Q: The target is a putative conserved secreted protein from an unclassified Synechococcus, possibly just one domain of it.

Target sequence: MKLTPLLSALLLSAAPVVADDFLYLKCDTKIKYNMISPYPEEGEKDHVIYYEVDLKNKILTDLAYIDETYEVKIENGVIFQTSEDYDEEKMLTETMTTEISFDPPGRIVSRASAKSVDNSFEYTAELRGVCETSNTGYEAE

Starting minibinder sequence: PEFAEEALEALKPLGMEGDPEDFINELFEFMRMARDLTDEERDEMYEEFLEVIEEIEDEGVKDKAKRLVMSFYHFQKRFGRVR

Modelled complex:
Amino acid sequence: MKLTPLLSALLLSAAPVVADDFLYLKCDTKIKYNMISPYPEEGEKDHVIYYEVDLKNKILTDLAYIDETYEVKIENGVIFQTSEDYDEEKMLTETMTTEISFDPPGRIVSRASAKSVDNSFEYTAELRGVCETSNTGYEAE
Amino acid sequence: PEFAEEALEALKPLGMEGDPEDFINELFEFMRMARDLTDEERDEMYEEFLEVIEEIEDEGVKDKAKRLVMSFYHFQKRFGRVR
Repeated sequence: MKLTPLLSALLLSAAPVVADDFLYLKCDTKIKYNMISPYPEEGEKDHVIYYEVDLKNKILTDLAYIDETYEVKIENGVIFQTSEDYDEEKMLTETMTTEISFDPPGRIVSRASAKSVDNSFEYTAELRGVCETSNTGYEAE
Repeated sequence: PEFAEEALEALKPLGMEGDPEDFINELFEFMRMARDLTDEERDEMYEEFLEVIEEIEDEGVKDKAKRLVMSFYHFQKRFGRVR
């Protein structure tokens, strides 16, 4: 039967499955923060972030906070995330921008700020680091 | 648990104070000590803080304290130890 070779060829030509599933990243970062309220303070720390990227739906998840997902833009091997969110329970406006190079794997840069309506809580932060692909998701547990 | 106990001890007098701004400043002063804890120690400390905050009689102070603790907890979870 000649149909079997034709079906096999169709399957080979139509298989981008590897490219549109999940990508896992481990990012070794350094965070610098500037607390403005309630007290002025600057500091920095090393931090490891584990990300899951849903490449098909363009969703970024920090695996330490699995309920916190972000819609992202993906272009030329770079993930771009921007958010502005108002948390009514905390009366707090949060903004964040993140840029992650993943193809090839490389730099992460993120900037965040938060300010409460009554000005009792305010900070800015900048995160810089390097990401690499991971075979598994969250490992630190 | 030593940081949690120290923070709770310091907060008890402030829960009865009348000036909300002073209470908030003292709350964050002691919450700053929590940034050096592990995630598990921080979770335990925040649970203890919330228990103390429920004892505050002034509902306006209680609400403000809860919002600040929640905001600080999420800051610590995202940035961890930041000193």

A: All structures and binding outcomes discussed here are computed predictions, not measurements.

Q: The first candidate makes the change Phe79→Gln in the binder's fourth helix. What happens?

A: Predicted binding is reduced. An aromatic ring gives way to a polar amide, but neither version settles into a reliable position on the target, so contacts cannot explain the drop. The starting design remains the baseline.

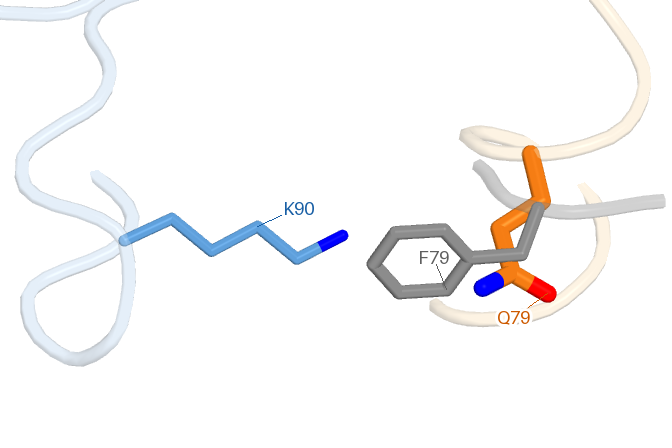
Phe79→Gln near the target's Lys90, with the old binder laid onto the new pose, the old side chain gray, the new one orange and target residues blue. The close-ups each come from a single predicted structure, whose polar contacts are dashed; the text follows the consensus of the predictions, so the two can differ.

Q: What about Leu68→Met, in the same helix?

A: Predicted binding is unchanged. Methionine is a more flexible hydrophobic side chain of similar size, and the binder's placement stays uncertain with it.

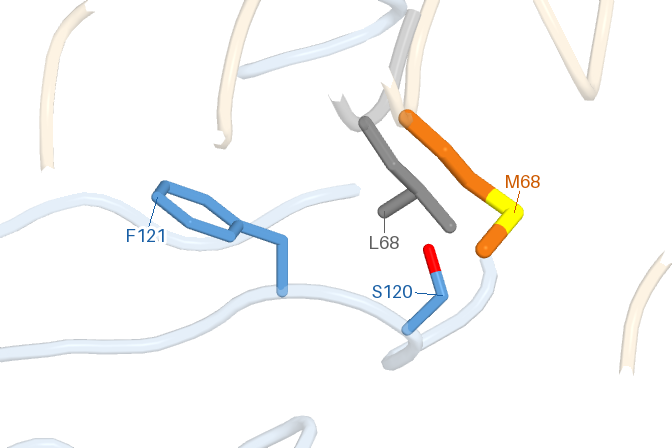
Leu68→Met beside the target's Ser120 and Phe121.

Q: And Leu68→Phe?

A: This also leaves predicted binding unchanged. Even with a bulkier ring here, no dependable pose emerges, so the baseline keeps its leucine.

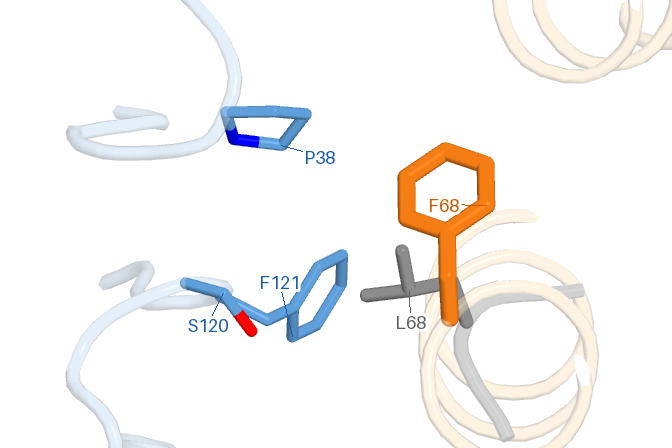
Leu68→Phe with the target's Pro38, Ser120 and Phe121.

Q: What does Phe72→Ile do, one turn further along?

A: Predicted binding is greatly improved. The binder now takes up a well-defined pose, with Ile72 resting against the target's loop residues Pro38 and Tyr39 and its strand residue Phe121. A compact, branched side chain probably fits among these rings where phenylalanine is too bulky. This candidate becomes the baseline.

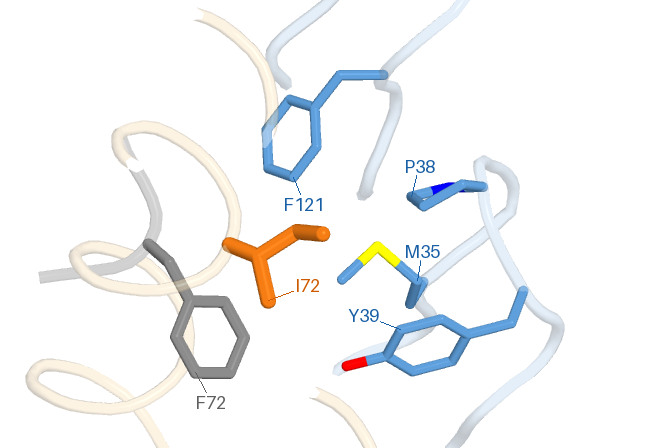
Phe72→Ile among the target's Met35, Pro38, Tyr39 and Phe121.

Q: Next comes Phe79→Tyr + Gly80→Phe, at the end of the fourth helix and in the loop after it.

A: The pair improves predicted binding. Phe79 lies against the target's Ile31, Tyr33, Tyr123 and Ala125; Tyr79 keeps all but Tyr33 and adds a backbone hydrogen bond to the target's Lys45. Gly80 makes such a bond in the baseline, whereas Phe80 packs against Tyr33 and Lys45.

Elsewhere, the binder's Arg32 gains a salt bridge to the target's Glu41, and its Leu68 reaches the target's Pro38, while its Arg35 and Met70 lose some packing. The extra ring plausibly covers more hydrophobic surface, though neither change can be credited alone. Both go into the baseline.

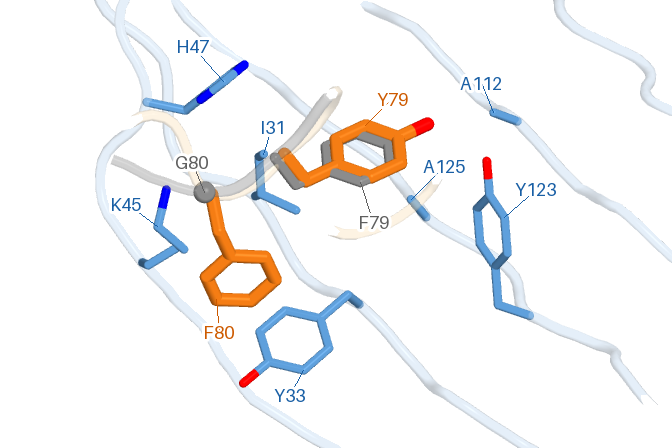
Phe79→Tyr + Gly80→Phe with the target's Ile31, Tyr33, Lys45, Tyr123 and Ala125, the old binder laid onto the new pose.

Q: How does Phe75→Trp + Tyr79→Lys fare, with both in the fourth helix?

A: Predicted binding is sharply reduced, and the pose is no longer trustworthy. In the baseline, Phe75 nestles against the target's Tyr33, Met35 and Tyr123, with Tyr79 covering the neighboring patch. Tryptophan may be too large, or lysine's charge may suit that hydrophobic surface poorly; this candidate cannot separate the two. Neither is kept.

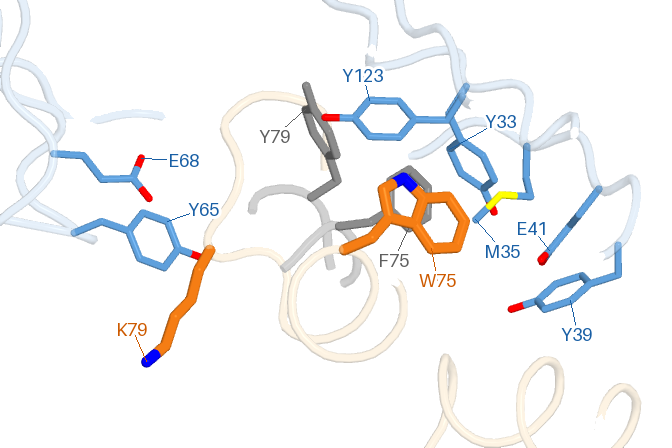
Phe75→Trp + Tyr79→Lys near the target's Tyr33, Met35 and Tyr123.

Q: And Phe28→Glu + Met70→Tyr, in the second and fourth helices?

A: Together they reduce predicted binding. Glu28 still touches the target's Tyr39, as Phe28 does, and Tyr70 leans on the target's Lys90, which Met70 only grazes. The binder's Arg78 gains contact with the target's Met96, but Tyr79 loses its backbone hydrogen bond. A carboxylate may be a poor partner for the Tyr39 ring, although either change could be responsible. The baseline stands.

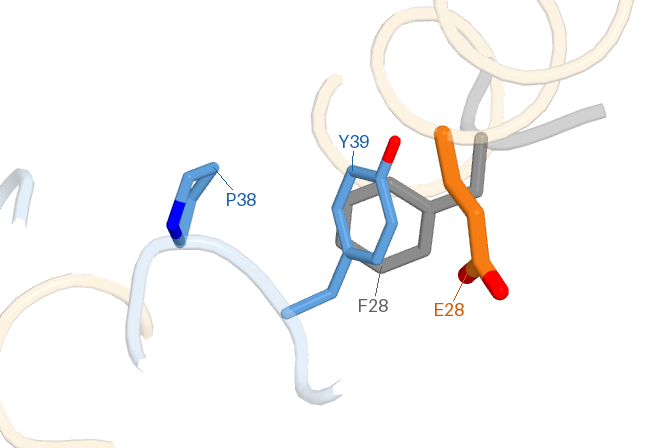
Phe28→Glu beside the target's Pro38 and Tyr39.

Q: What follows from Arg35→Lys, in the second helix?

A: Predicted binding holds steady. Lysine makes the same salt bridge to the target's Glu41 as arginine, suggesting that either positive side chain serves. Arg35 stays.

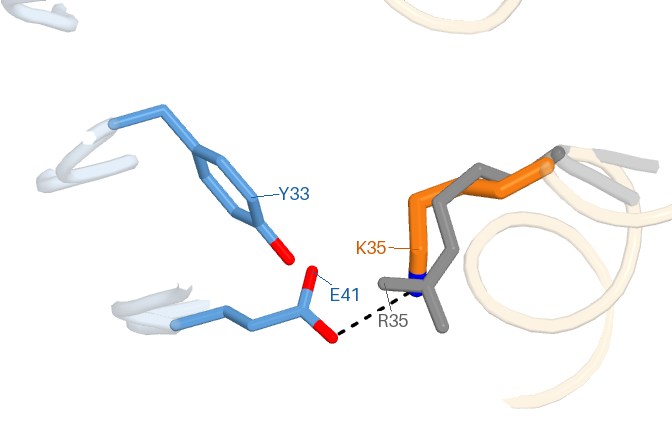
Arg35→Lys with the target's Tyr33 and Glu41.

Q: What about Arg78→His, in the fourth helix?

A: There is a large reduction in predicted binding. Arg78 forms salt bridges with the target's Glu68 and Glu94 and a hydrogen bond with its Tyr123. His78 manages only a hydrogen bond to Glu68 and packing against the target's Tyr65. Shorter and mostly neutral, histidine probably cannot span the two acids.

The binder's Phe3 and Met31 pick up contacts with the target's Tyr39, while its Arg32 loses the salt bridge and its His74 leaves Tyr65. Arginine is retained.

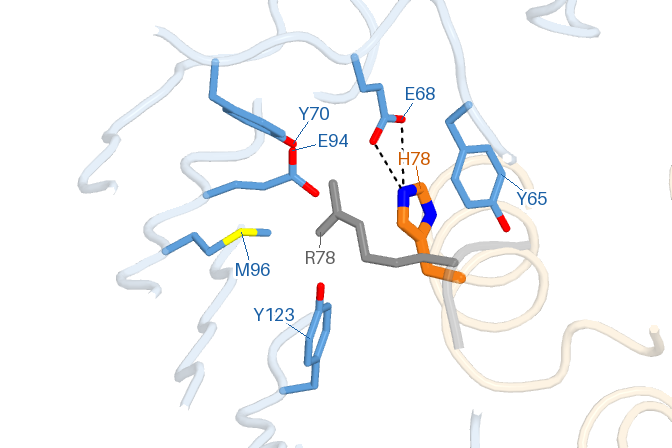
Arg78→His among the target's Tyr65, Glu68, Glu94 and Tyr123.

Q: How does His74→Met compare, one turn earlier?

A: Predicted binding is essentially unchanged. His74 hydrogen-bonds to the target's Tyr65, Glu68 and Glu94 and also rests on Tyr65; Met74 instead packs against the target's Leu92 and Phe121. Nearby contacts shift too, with the binder's Tyr79 gaining a hydrogen bond to the target's Tyr123. Hydrophobic packing may offset the lost polar bonds, but the baseline keeps histidine.

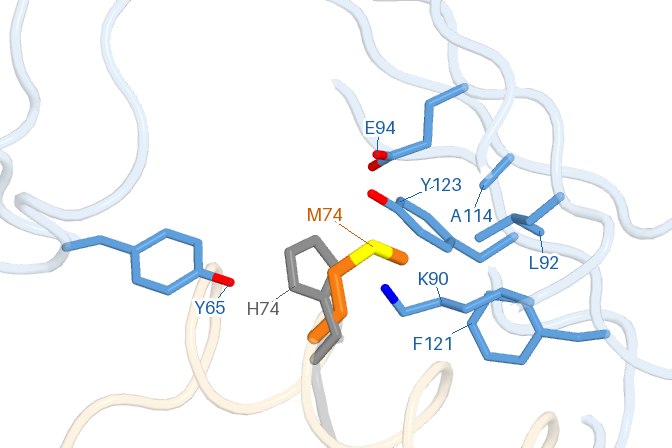
His74→Met with the target's Tyr65, Leu92, Glu94 and Phe121.

Q: What does Arg32→His + Phe80→Lys give, in the second helix and the tail loop?

A: It gives reduced predicted binding. His32 trades arginine's salt bridge with the target's Glu41 for a hydrogen bond, and packs against that residue and the target's Tyr39. Lys80 forms its own salt bridge to Glu41 and still touches the target's Tyr33, but gives up Lys45. The binder's His74 and Lys77 also lose the target's Tyr65. The new salt bridge may not repay the lost ring, though the two changes cannot be judged separately. Both are dropped.

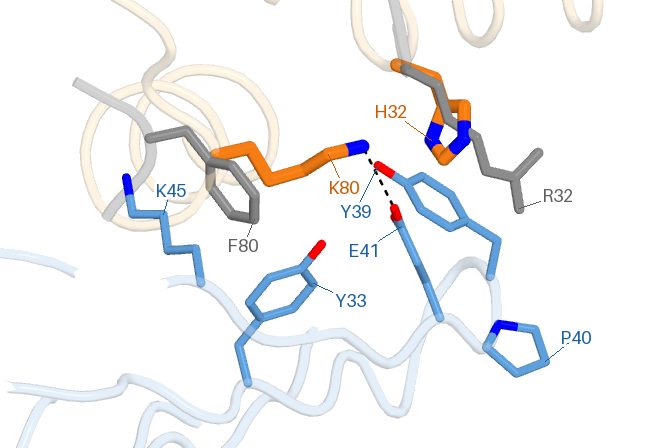
Arg32→His + Phe80→Lys near the target's Tyr33, Tyr39, Glu41 and Lys45.

Q: And Ile24→Leu, in the second helix?

A: Predicted binding stays unchanged. Neither side chain makes lasting contact with the target, so this conservative swap has little to act on. Ile24 remains.

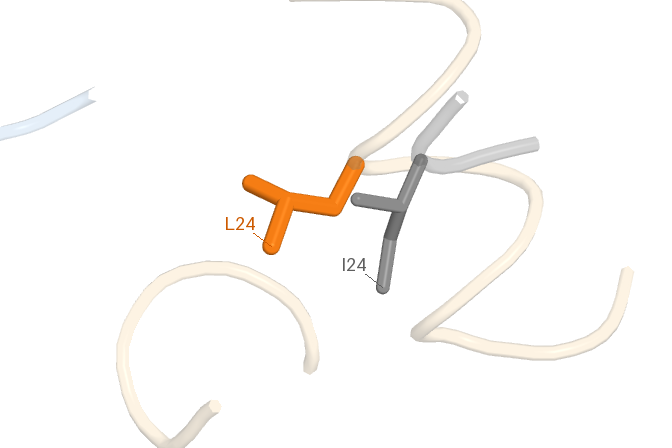
Ile24→Leu, with no target residue close enough to be drawn.

Q: What is the effect of Lys64→Tyr, in the fourth helix?

A: It leaves predicted binding about the same. Lys64 has no consistent partner, while Tyr64 reaches Ser120 in a target loop. Touching this small polar residue apparently adds little, and the change is not adopted.

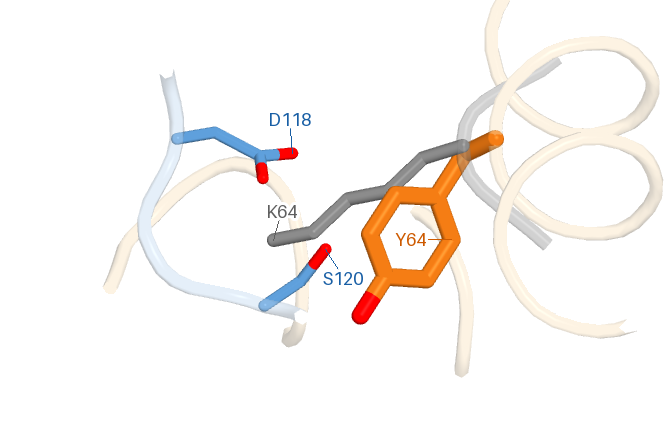
Lys64→Tyr near the target's Asp118 and Ser120.

Q: What does Leu68→Gln do on this baseline?

A: Predicted binding is unchanged. Leucine packs against the target's Pro38 and Phe121, whereas glutamine lies against the target's Ser120 and hydrogen-bonds to its backbone. The binder's Met70 also gains packing on the target's Glu89 and Lys90. Position 68 seems to accept either chemistry, and leucine stays.

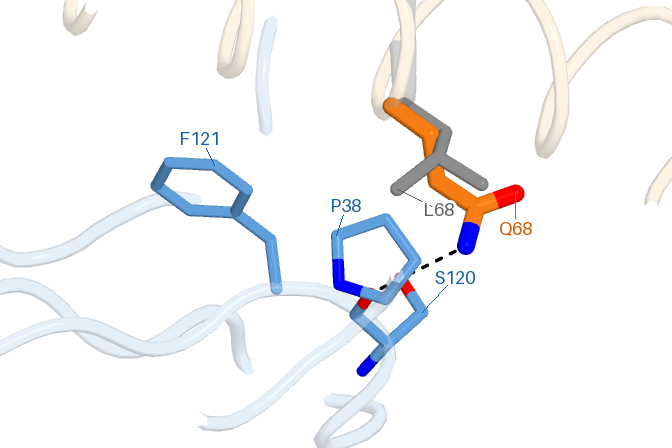
Leu68→Gln with the target's Pro38, Ser120 and Phe121.

Q: How about Arg32→His + Lys77→Glu, in the second and fourth helices?

A: Predicted binding is reduced by this pairing. His32 has a hydrogen bond to the target's Glu41 in place of the salt bridge, and Glu77 only skims the target's Tyr65, where Lys77 packs. The binder's His74 loses Tyr65 too, and its Arg78 loses the salt bridge to the target's Glu94.

An added negative charge near the target's acidic patch may be unfavorable. However, His32 appears in both of these weaker pairs and never alone, so its share is unresolved. The baseline is kept.

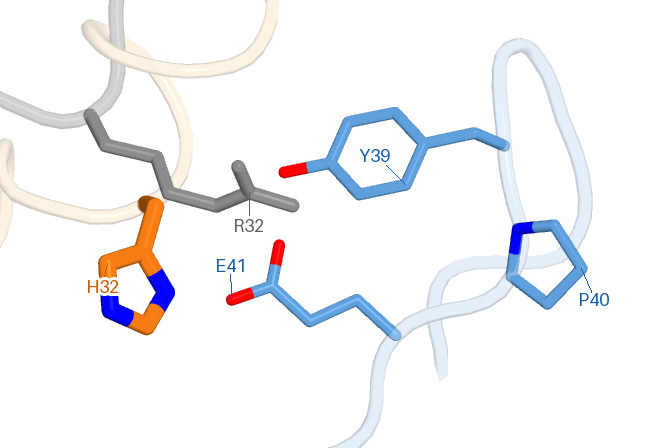
Arg32→His beside the target's Tyr39, Pro40 and Glu41.

Q: What happens with Phe75→Leu?

A: Predicted binding is greatly reduced. Phenylalanine's packing against the target's Tyr33, Met35 and Tyr123 gives way to an uncertain pose. Leucine is hydrophobic too, so the size and flat shape of the ring probably matter. Tryptophan's result is consistent with a close fit here, though it comes with a second change. Phe75 stays.

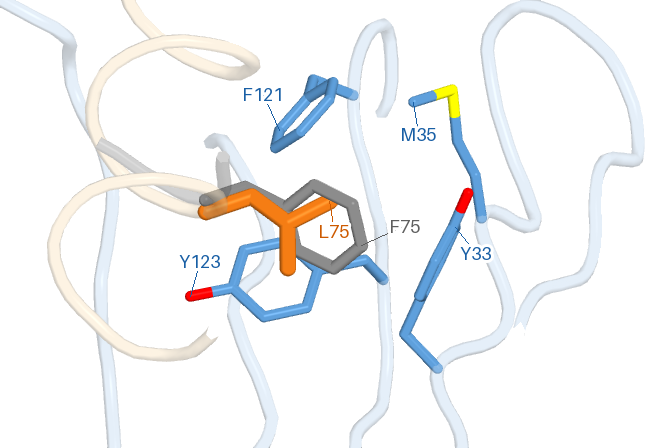
Phe75→Leu among the target's Tyr33, Met35, Phe121 and Tyr123.

Q: And Phe28→Ile?

A: Predicted binding is improved by a wide margin. Phe28 touches only the target's Tyr39, while Ile28 packs against both Pro38 and Tyr39. A compact hydrophobic side chain may fit this loop more snugly than either the ring or the charged glutamate.

The binder's Met70 gains packing on the target's Glu89 and Lys90, but that also occurs in candidates that do not improve. The Arg32 salt bridge disappears, as do contacts from the binder's Arg67 to the target's Glu89 and from its Leu68 to the target's Phe121. This candidate becomes the baseline.

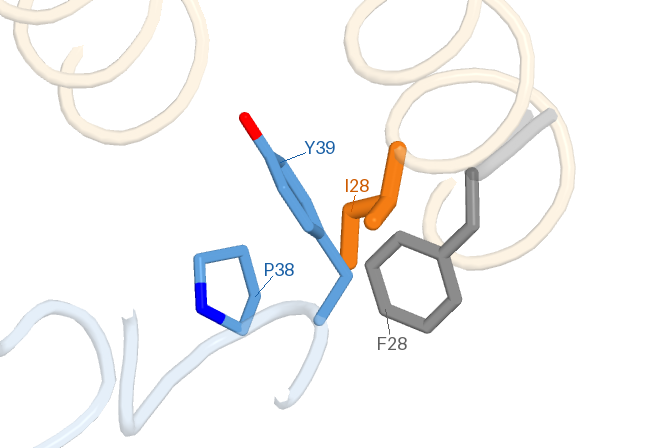
Phe28→Ile with the target's Pro38 and Tyr39, the old binder laid onto the new pose.

Q: Which design is best overall?

A: That last one, which carries Phe28→Ile + Phe72→Ile + Tyr79 in place of Phe79 + Phe80 in place of Gly80. Its predicted binding is greatly improved over the start, and its interface is modelled with confidence.

Final sequence: PEFAEEALEALKPLGMEGDPEDFINELIEFMRMARDLTDEERDEMYEEFLEVIEEIEDEGVKDKAKRLVMSIYHFQKRYFRVR

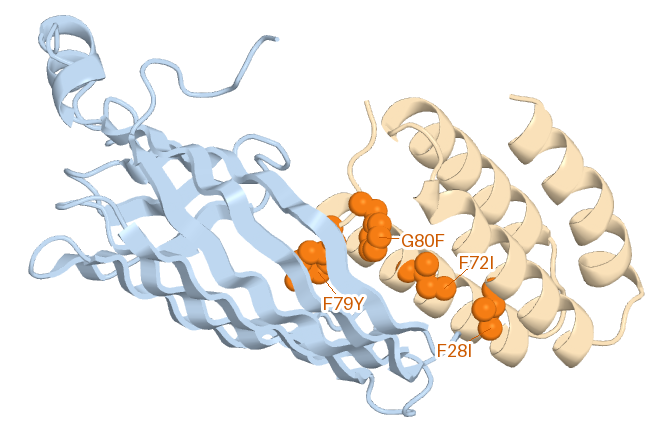
The final complex, with the target pale blue, the binder pale orange and the side chains that differ from the start as orange spheres.

Q: What does this target want from a binder?

A: The predictions favor compact, branched hydrophobic side chains at binder positions 28 and 72, against the target's Pro38 and Tyr39, with Ile72 also reaching Phe121. They favor phenylalanine at 75, against the target's Met35 and Tyr123. Aromatic residues at 79 and 80, supported as a pair, cover the target's Ile31, Tyr33, Lys45, Tyr123 and Ala125.

Arginine is favored at binder position 78, where it bridges the target's Glu68 and Glu94, and either arginine or lysine suits 35, opposite the target's Glu41. The binder's Arg67 and Arg81 also pair with the target's Asp118 and Asp62, but their importance is untested. Binder positions 24, 64, 68 and 74 tolerate the alternatives tried.

The predictions argue against phenylalanine at 28 or 72, leucine at 75 and histidine at 78. More tentatively, since the evidence comes from paired changes, they discourage charges at 28, 79 and 80, glutamate at 77, histidine at 32, tyrosine at 70 and tryptophan at 75.